# Substitutions in an antibody Fv against an IPT/TIG domain protein

The surface covered by this antibody Fv was a patch of β-strands and adjoining loops on an IPT/TIG domain-containing protein from a marine sediment metagenome. It mixed valines, prolines and threonines with acidic side chains.

Target sequence: MAYTEITVQSPTIAGVIPTNAAATLSDGNRFINTGREFVMITNNGTVNPVVVTIPTPQTINNLTIQDPTVSVAKDGIIKIIGPFPPSIYNNPVGGTDENEVYVEYDQATDVLISVFRV

Starting design: VH: QVQLVQSGAEVKKPGASVKVSCRASGYTFFYKVMSWVRQAPGQGLEWMGWIFASKGETDYSQKLQGRVTMTTDTSTNTVYMELRTLQSDDTAVYYCARGFSAYIGGGYGYNFEVWGQGTTVTVSS VL: DVVMTQSPLSLPVTLGQPASISCRSSQSLEYEDGQIYLNWFQQGPGQSPRRLIYKASNRDSGVPDRFSGSGSGTDFTLKISRVEAEDVGVYYCMQSLQNPPTFGGGTKVEIK

The two are predicted to dock like this:
């Protein structure tokens, strides 16, 4: 219940108008990841950048990986984030929301997300 | 709705230990940092430490290092804070607080957007 | 540790009048991402703290617009444009840039 799913879209030669969803705070958004996806974050807020965090639940040689943090500037700025290697970003097989990636925000007011696969 | 519900008040003698629970509902705490903050009677707020369940990481205030342990139970969405070797100046209200889970300045999630109701711990002889 | 200094320690105000609380940090709270990691909390009598302001100037959801935060670098201000009875309590600033996070000593707002 904590993360709201985002449908992955595919670009075409004719072009695709992105289907945006509202970013959510409790707890964020999620999408199915194969390693070919990227995220578009649009900050339509007028006050501050939004800080986006993408959890890295996997380990490498029993070492944890620091979650990347991305700042998206205010006033309609769009930032594209990705790709997401599944061996680092995917939720574990057999667990909650397996084979999905979580996206988290420090604020969600006027913040939009869409996800694409190439 | 996001809520943090803490265990009830405790009365302890000096030298004992206390373990306070903080149960999260309305979200999955595994990918969020949980902090503990205490407040002695008539005093300000004092950060005690944080735990990040997904990373298996903790950080404790230098003052409390060696006496505090934070643990989780992911099956029940519960964080525990245990304080050992209690002294009278550990009498306080103990709060859990959830923060945003960005790594900034050598730590996580300090903006404490959601707080528990508090657990009063009284240490008296 | 970053030292957070609040003033005044006690702030008696008349209902409907403005209030202003100052907070100073021993180091800049501006981070390389262009953001300011300064927060304000309100604690009513017998209650848990409640976040009012994050990133120096952003009001949390449900916080009345009579509360505003401002400042940069090391100097920060929380303003209440018209104090209401429900605003009684202790206000804390907190920096969340440097580990460990540190709180100011608090400012008690009370109706005179």
């Amino acid at each position: 219940m904590a993360y709201t799913e985002i449908t992955v879209q595919s670009p075409t030669i004719a072009g695709v108008i992105p289907t945006n969803a509202a970013a959510t705070l409790s707890d964020g958004n999620r999408f199915i990841n194969t390693g070919r996806e990227f995220v578009m974050i649009t900050n339509n807020g007028t006050v501050n950048p939004v800080v986006v965090t993408i959890p890295t639940p996997q380990t490498i040689n029993n070492l944890t990986i620091q979650d990347p943090t991305v700042s998206v500037a205010k006033d309609g700025i769009i930032k594209i984030i990705g790709p997401f290697p599944p061996s680092i970003y995917n939720n574990p097989v057999g667990g909650t929301d397996e084979n999905e990636v979580y996206v988290e925000y420090d604020q969600a007011t006027d913040v939009l997300i869409s996800v694409f696969r190439v | 709705q996001v809520q943090l519900v803490q265990s009830g008040a405790e009365v302890k003698k000096p030298g004992a230990s206390v373990k306070v629970s903080c149960r999260a509902s309305g979200y999955t705490f595994f990918y969020k940092v949980m902090s503990w903050v205490r407040q002695a009677p008539g005093q300000g707020l004092e950060w005690m430490g944080w735990i990040f369940a997904s990373k298996g990481e903790t950080d404790y205030s230098q003052k409390l290092q060696g006496r505090v342990t934070m643990t989780t139970d992911t099956s029940t969405n519960t964080v525990y804070m245990e304080l050992r070797t209690l002294q009278s100046d550990d009498t306080a209200v103990y709060y859990c607080a959830r923060g945003f889970s960005a790594y900034i300045g050598g730590g996580y999630g300090y903006n404490f957007e959601v707080w528990g109701q508090g657990t009063t711990v009284t240490v008296s002889s | 540790d970053v030292v957070m200094t609040q003033s005044p320690l006690s702030l008696p105000v008349t209902l409907g009048q403005p209030a202003s609380i100052s907070c100073r940090s021993s180091q800049s709270l501006e981070y390389e991402d262009g953001q300011i990691y300064l927060n304000w909390f309100q604690q009513g009598p017998g209650q848990s703290p409640r976040r009012l302001i994050y990133k120096a100037s952003n009001r949390d959801s449900g916080v009345p617009d009579r509360f505003s935060g401002s400042g940069s670098g090391t100097d920060f201000t929380l303003k209440i444009s018209r104090v209401e009875a429900e605003d009684v309590g202790v206000y804390y600033c907190m920096q969340s840039l440097q580990n460990p996070p540190t709180f100011g000593g608090g400012t008690k707002v009370e109706i005179k």

All structures, and all verdicts on binding, were computed rather than measured. Binder residues carry the prefix VH or VL, target residues carry none, and numbering is sequential along each chain. Each step began from the parent, the best design up to that point.

## Step 1: VH T28M, Y31E, F52L and Y103F

Put simply, these substitutions were predicted to make the Fv bind far less tightly. In the parent, VH Y31 lay against P55, P57 and Y102, and the VH T28 backbone hydrogen-bonded to D27. The variant could not be placed reliably. Glutamate may have suited the proline patch poorly, but its effect was not isolated.

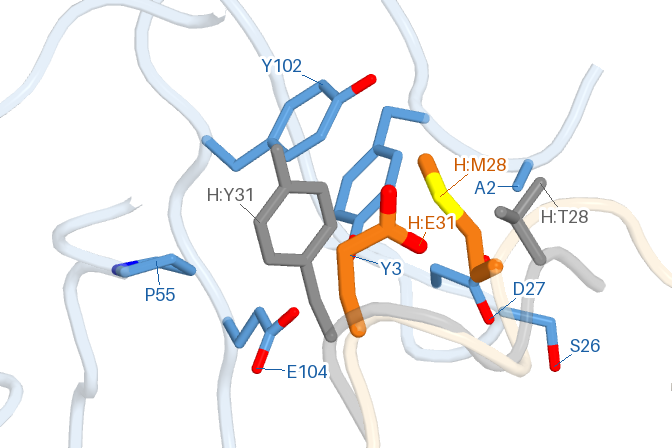
VH Y31E and T28M overlaid on the parent's pose near D27, P55 and Y102, with old side chains gray, new ones orange and target residues blue. Here and below, any dashes link polar atoms that lie close in one sampled model; a bond that most other predictions lack is treated as absent in the text.

## Step 2: VH Y27F, F100R, A102R and Y108D

Against the target, this form was modelled as far worse than the parent, and its position was uncertain. VH F100 had rested on V51, T53, E104, Y105 and D106. Despite the nearby acids, arginine may have been a poor replacement for that ring, although the other substitutions could also have been responsible.

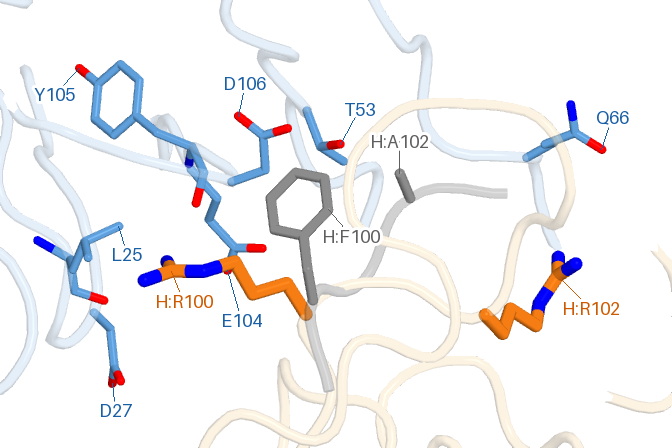
VH F100R and A102R overlaid on the parent's pose near T53, E104 and D106.

## Step 3: VH Y31F

The prediction for VH Y31F was essentially flat, and the parent was retained. Phenylalanine lost the hydrogen bond to N91 but still covered P55, P57 and Y102, suggesting that the hydroxyl contributed little.

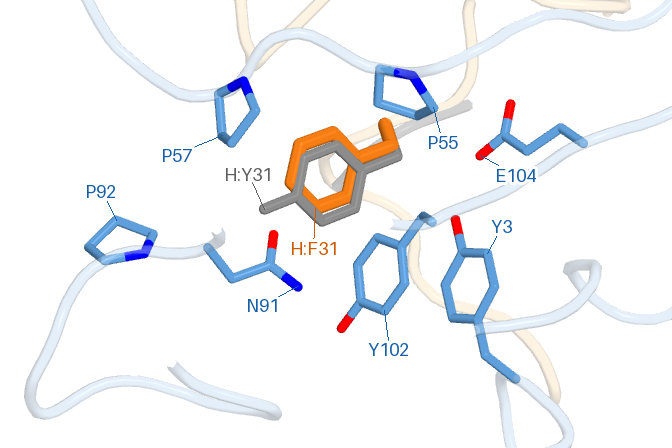
VH Y31F beside P55, P57, N91 and Y102.

## Step 4: VH G26Y, Y31R, K32I and Y103F

Predicted affinity for this variant fell sharply, and no dependable binding geometry emerged. The substitutions removed both the VH Y31 ring and the VH K32 charge, which had formed a salt bridge with E104. Either loss could have mattered.

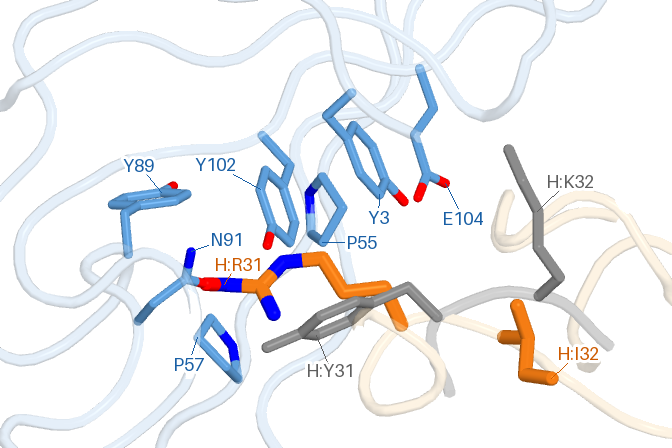
VH Y31R and K32I near P55, P57, Y102 and E104.

## Step 5: VL Q35N

Introduced into the binder, VL Q35N greatly improved predicted affinity, and this design became the parent. Glutamine had simply leaned on P49. Asparagine kept that contact and added a hydrogen bond to the P49 backbone, probably because the shorter side chain positioned its amide better. Nearby, VL K55 gained a hydrogen bond to Q107, while VL N58 lost its packing against N48.

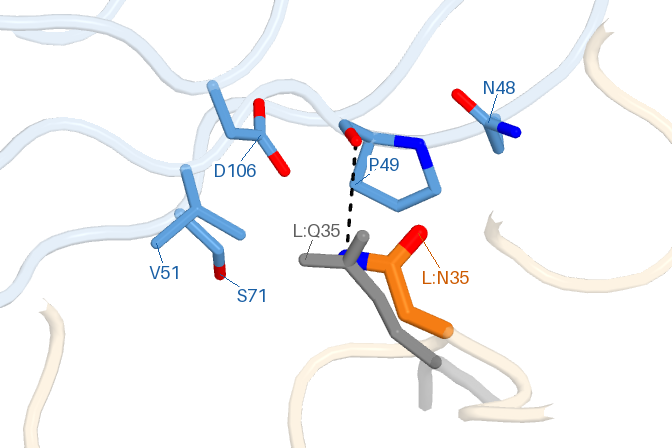
VL Q35N beside N48, P49 and V51.

## Step 6: VH G107F

VH G107F was predicted to leave binding much as before and was not kept. Neither residue made lasting contact with the target, which probably explained why so large a change in size was tolerated.

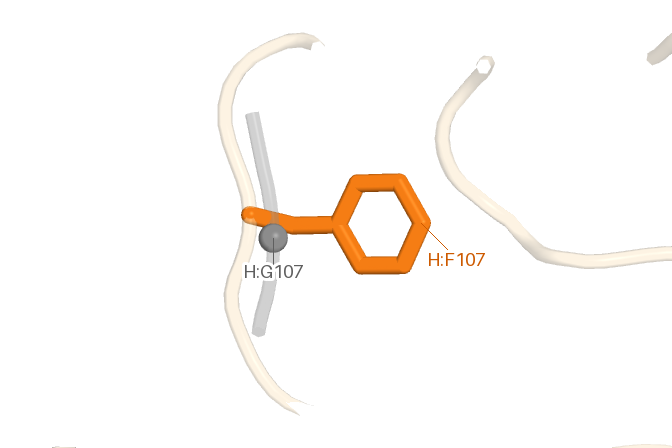
VH G107F, with no target residue close enough to be drawn.

## Step 7: VH Y27N and Y103Q, VL D33L and G34I

This form performed far worse than the parent in the calculations. VH Y27 had grazed M1, S26 and D27, whereas asparagine met T96 and Y102, suggesting a shifted pose. VH Q103 exchanged ring packing on Q66 for a hydrogen bond. VL L33 made no persistent contact, and VL I34 reached P49 and K74. The new contacts apparently did not repay the disturbance.

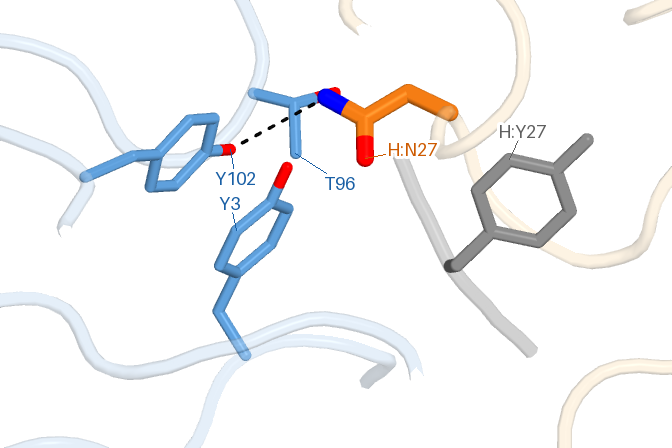
VH Y27N near Y3, T96 and Y102, with the parent overlaid on the new pose.

## Step 8: VH G26T, Y31D and F100G, VL Y54N

The affinity prediction marked this combination as far weaker, with no trustworthy pose. It removed the rings of VH Y31 from the proline patch, VH F100 from the strands and VL Y54 from Q107. Lost aromatic packing was a plausible cause.

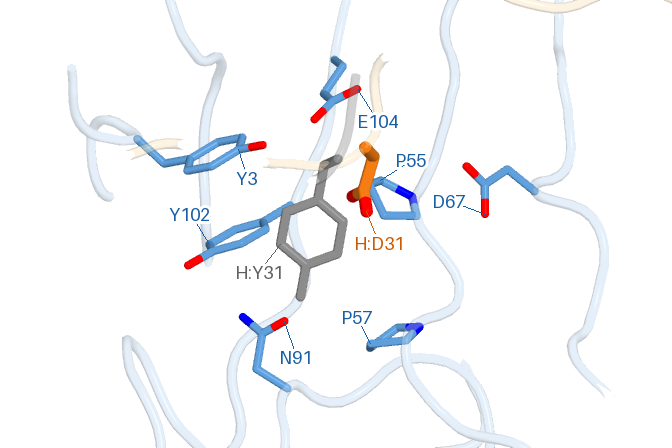
VH Y31D overlaid on the parent's pose near P55, P57 and Y102.

## Step 9: VH F52Y

Predicted affinity for VH F52Y stayed about the same, so the parent stood. Phenylalanine had only brushed D67, whereas tyrosine packed against it and hydrogen-bonded to it. Hydrogen bonds also appeared from VH E57 to T64, the VH Y103 backbone to T69 and VH Y108 to the D67 backbone. Such bonds replace bonds to water, which may explain why they brought no clear gain.

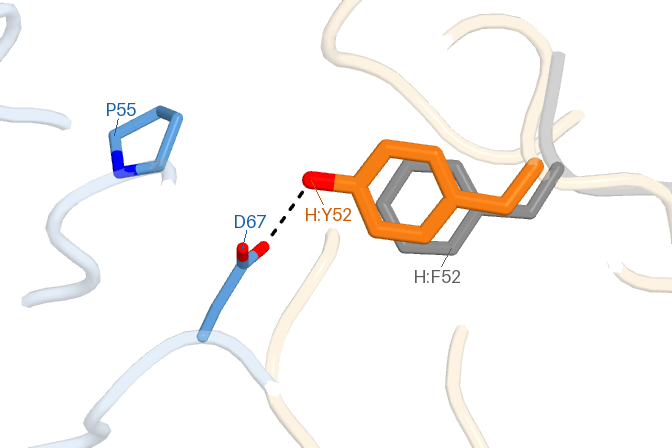
VH F52Y beside P55 and D67.

## Step 10: VH T28I, F52K and Y103H, VL K55R

Together, these substitutions severely compromised computed affinity. VL K55 had engaged N48, the P49 backbone, D106 and Q107, but arginine held only D106. VL N35 also lost its bond to the P49 backbone, and VH I28 could not make threonine's side-chain bond to D27. New salt bridges, from VH K52 to D67 and VH R98 to D27, seemingly failed to compensate.

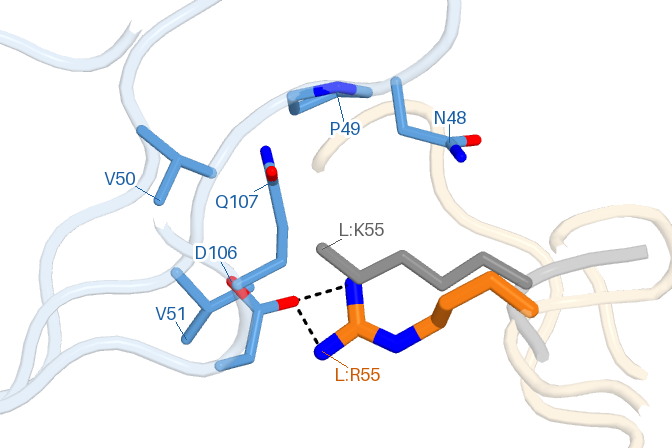
VL K55R among N48, P49, D106 and Q107.

## Step 11: VH K32R, VL G34S, N35P and S57D

This set was predicted to make the Fv bind less tightly. VH R32 preserved the salt bridge to E104, VL D57 added a hydrogen bond to N48, and VL S34 still only skimmed P49. VL P35 lay against P49 and V51, but proline cannot donate a hydrogen bond. Losing asparagine's bond to the P49 backbone may have outweighed the additions.

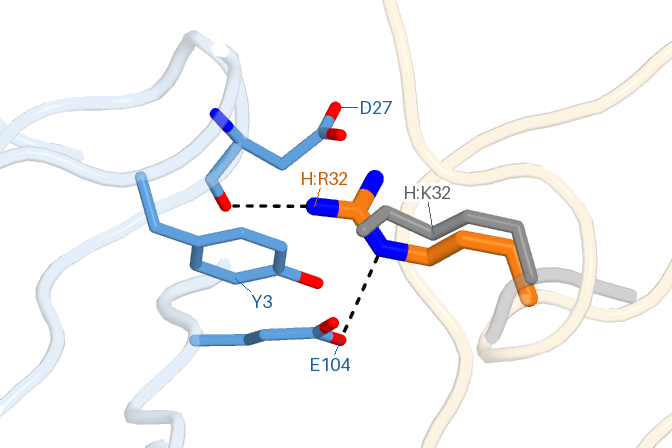
VH K32R beside Y3, D27 and E104.

## Step 12: VH F100L and S101V, VL N35L and Y37D

Against the target, this form was computed to fare far worse than the parent. VH F100 had spanned V51, E104, Y105 and D106, whereas leucine reached only L25 and D106. VL L35 packed against P49 and V51 without the backbone hydrogen bond. Both losses probably counted, despite new packing between VH V101 and D106.

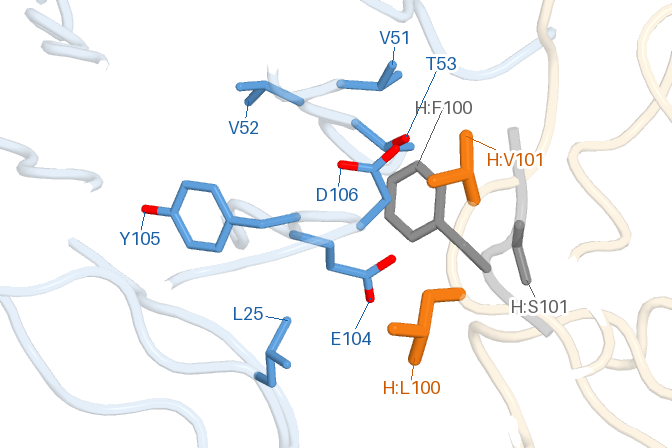
VH F100L and S101V near L25, V51, E104 and D106.

## Step 13: VH Y31F, K55H, S101Q and A102I

The prediction for this combination showed a steep drop in affinity. VH K55 had hydrogen-bonded to T56 and the I65 backbone and formed a salt bridge with D67. Histidine retained only the packing against T64. VH I102 settled on V51, T69 and D106, while VH F100 lost V51 and VL N35 lost its bond to P49, perhaps through crowding. Because VH Y31F alone had been neutral, the others were likelier causes.

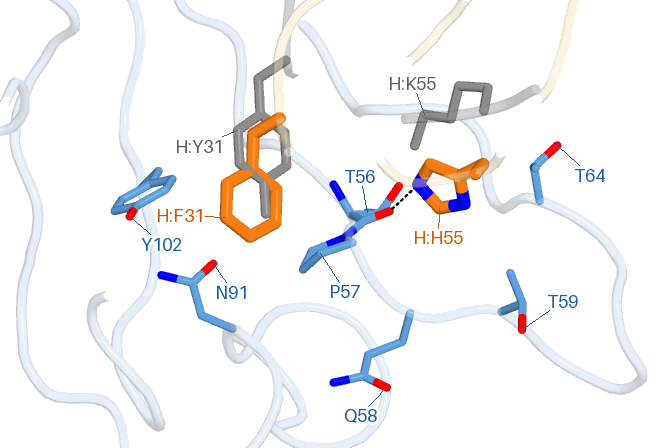
VH Y31F and K55H near T56, P57, T64 and Y102.

## Step 14: VH F30T, F52Y, A102G and G107F

Predicted affinity for this variant rose, and it became the parent. As in step 9, VH Y52 and VH Y108 bonded to D67, and the VH Y103 backbone to T69. VH Y108 now also packed against D67, while VL K55 left N48. VH G102 lightly touched T53 and T69, and VH T30 and VH F107 had no stable target contacts.

VH F52Y and G107F had each been neutral alone. Glycine may have let CDR-H3 settle closer, but the gain could not be assigned to any one substitution.

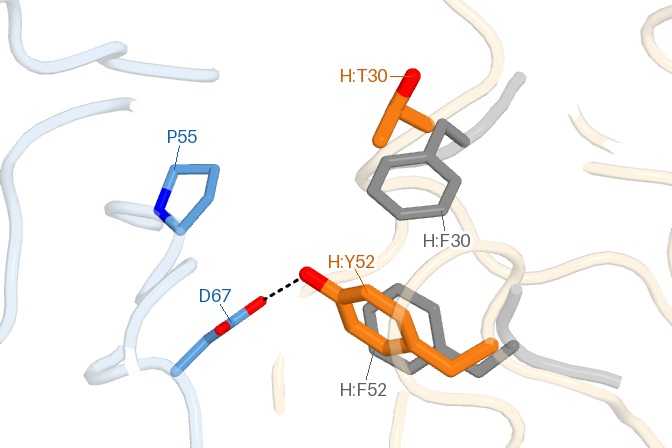
VH F52Y and F30T with P55 and D67.

## Step 15: VH Y103H, VL N35D, K55N and N58M

Introduced together, these substitutions greatly weakened predicted affinity and left the pose unresolved. VL N35, VL K55 and VL N58 had formed a polar network with N48, P49, D106 and Q107. Removing a positive charge and adding a negative one near D106 plausibly undid it, although VH Y103H also changed the ring on Q66.

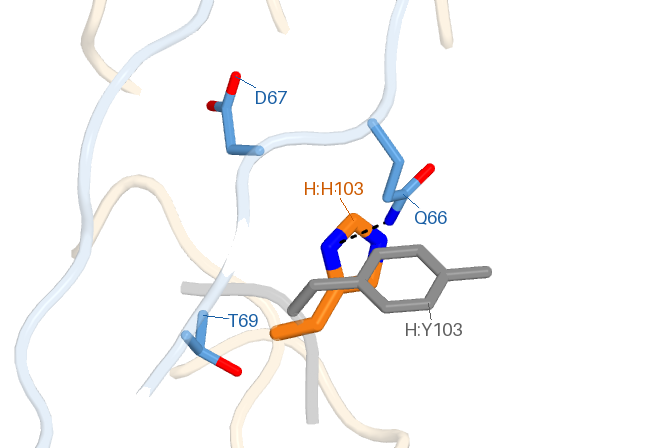
VH Y103H beside Q66, D67 and T69.

## Step 16: VH G26V

Put simply, VH G26V was predicted to loosen binding, and it was discarded. Glycine had grazed M1 and S26, while valine grazed A2. VH T28 lost its packing on Y3 and its side-chain bond to D27, and VH K32 lost its bond to Y3, although VH K32 and VH R98 gained contacts with D27. The branched side chain may have reshaped CDR-H1.

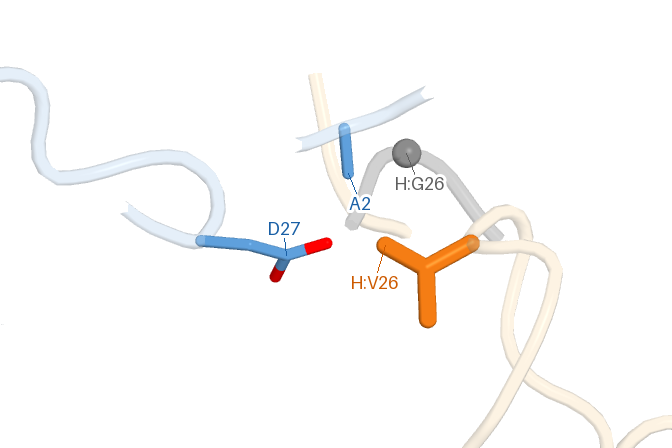
VH G26V near A2 and D27, with the parent overlaid on the new pose.

## The final design

The best design came from step 14 and carried VL Q35N with VH F30T, F52Y, A102G and G107F. It was predicted to bind far better than the starting Fv, and its interface was modelled with confidence.

Final design: VH: QVQLVQSGAEVKKPGASVKVSCRASGYTFTYKVMSWVRQAPGQGLEWMGWIYASKGETDYSQKLQGRVTMTTDTSTNTVYMELRTLQSDDTAVYYCARGFSGYIGGFYGYNFEVWGQGTTVTVSS VL: DVVMTQSPLSLPVTLGQPASISCRSSQSLEYEDGNIYLNWFQQGPGQSPRRLIYKASNRDSGVPDRFSGSGSGTDFTLKISRVEAEDVGVYYCMQSLQNPPTFGGGTKVEIK

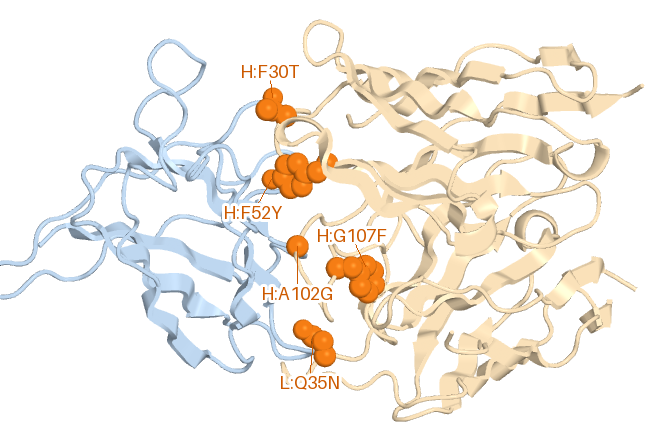
The final complex, with the target pale blue, the binder pale orange and side chains that differ from the start as orange spheres.

## What this target wants from a binder

The predictions favored hydrogen-bond donors facing the P49 backbone. Asparagine at VL 35 gave the only gain traced to a single substitution, with VL K55 bridging to D106 and VL N58 bonding to N48 beside it. Lysines at VH 32 and VH 55 met the other acids, the former at D27 and E104 and the latter at D67.

Aromatic rings supplied much of the modelled packing: VH F100 on the strands, VH Y103 on Q66, VL Y54 on Q107, and either tyrosine or phenylalanine at VH 31 on the proline patch. The favored design also placed VH Y52 and VH Y108 at D67 and VH T28 at Y3 and D27, with glycine at VH 26 and VH 102.

The predictions disfavored valine at VH 26. They also went against removing the rings at VH 31 or VH 100, replacing the interface lysines, enlarging VH 102 and losing the VL N35 hydrogen bond, although each of these warnings rested on substitutions made in combination.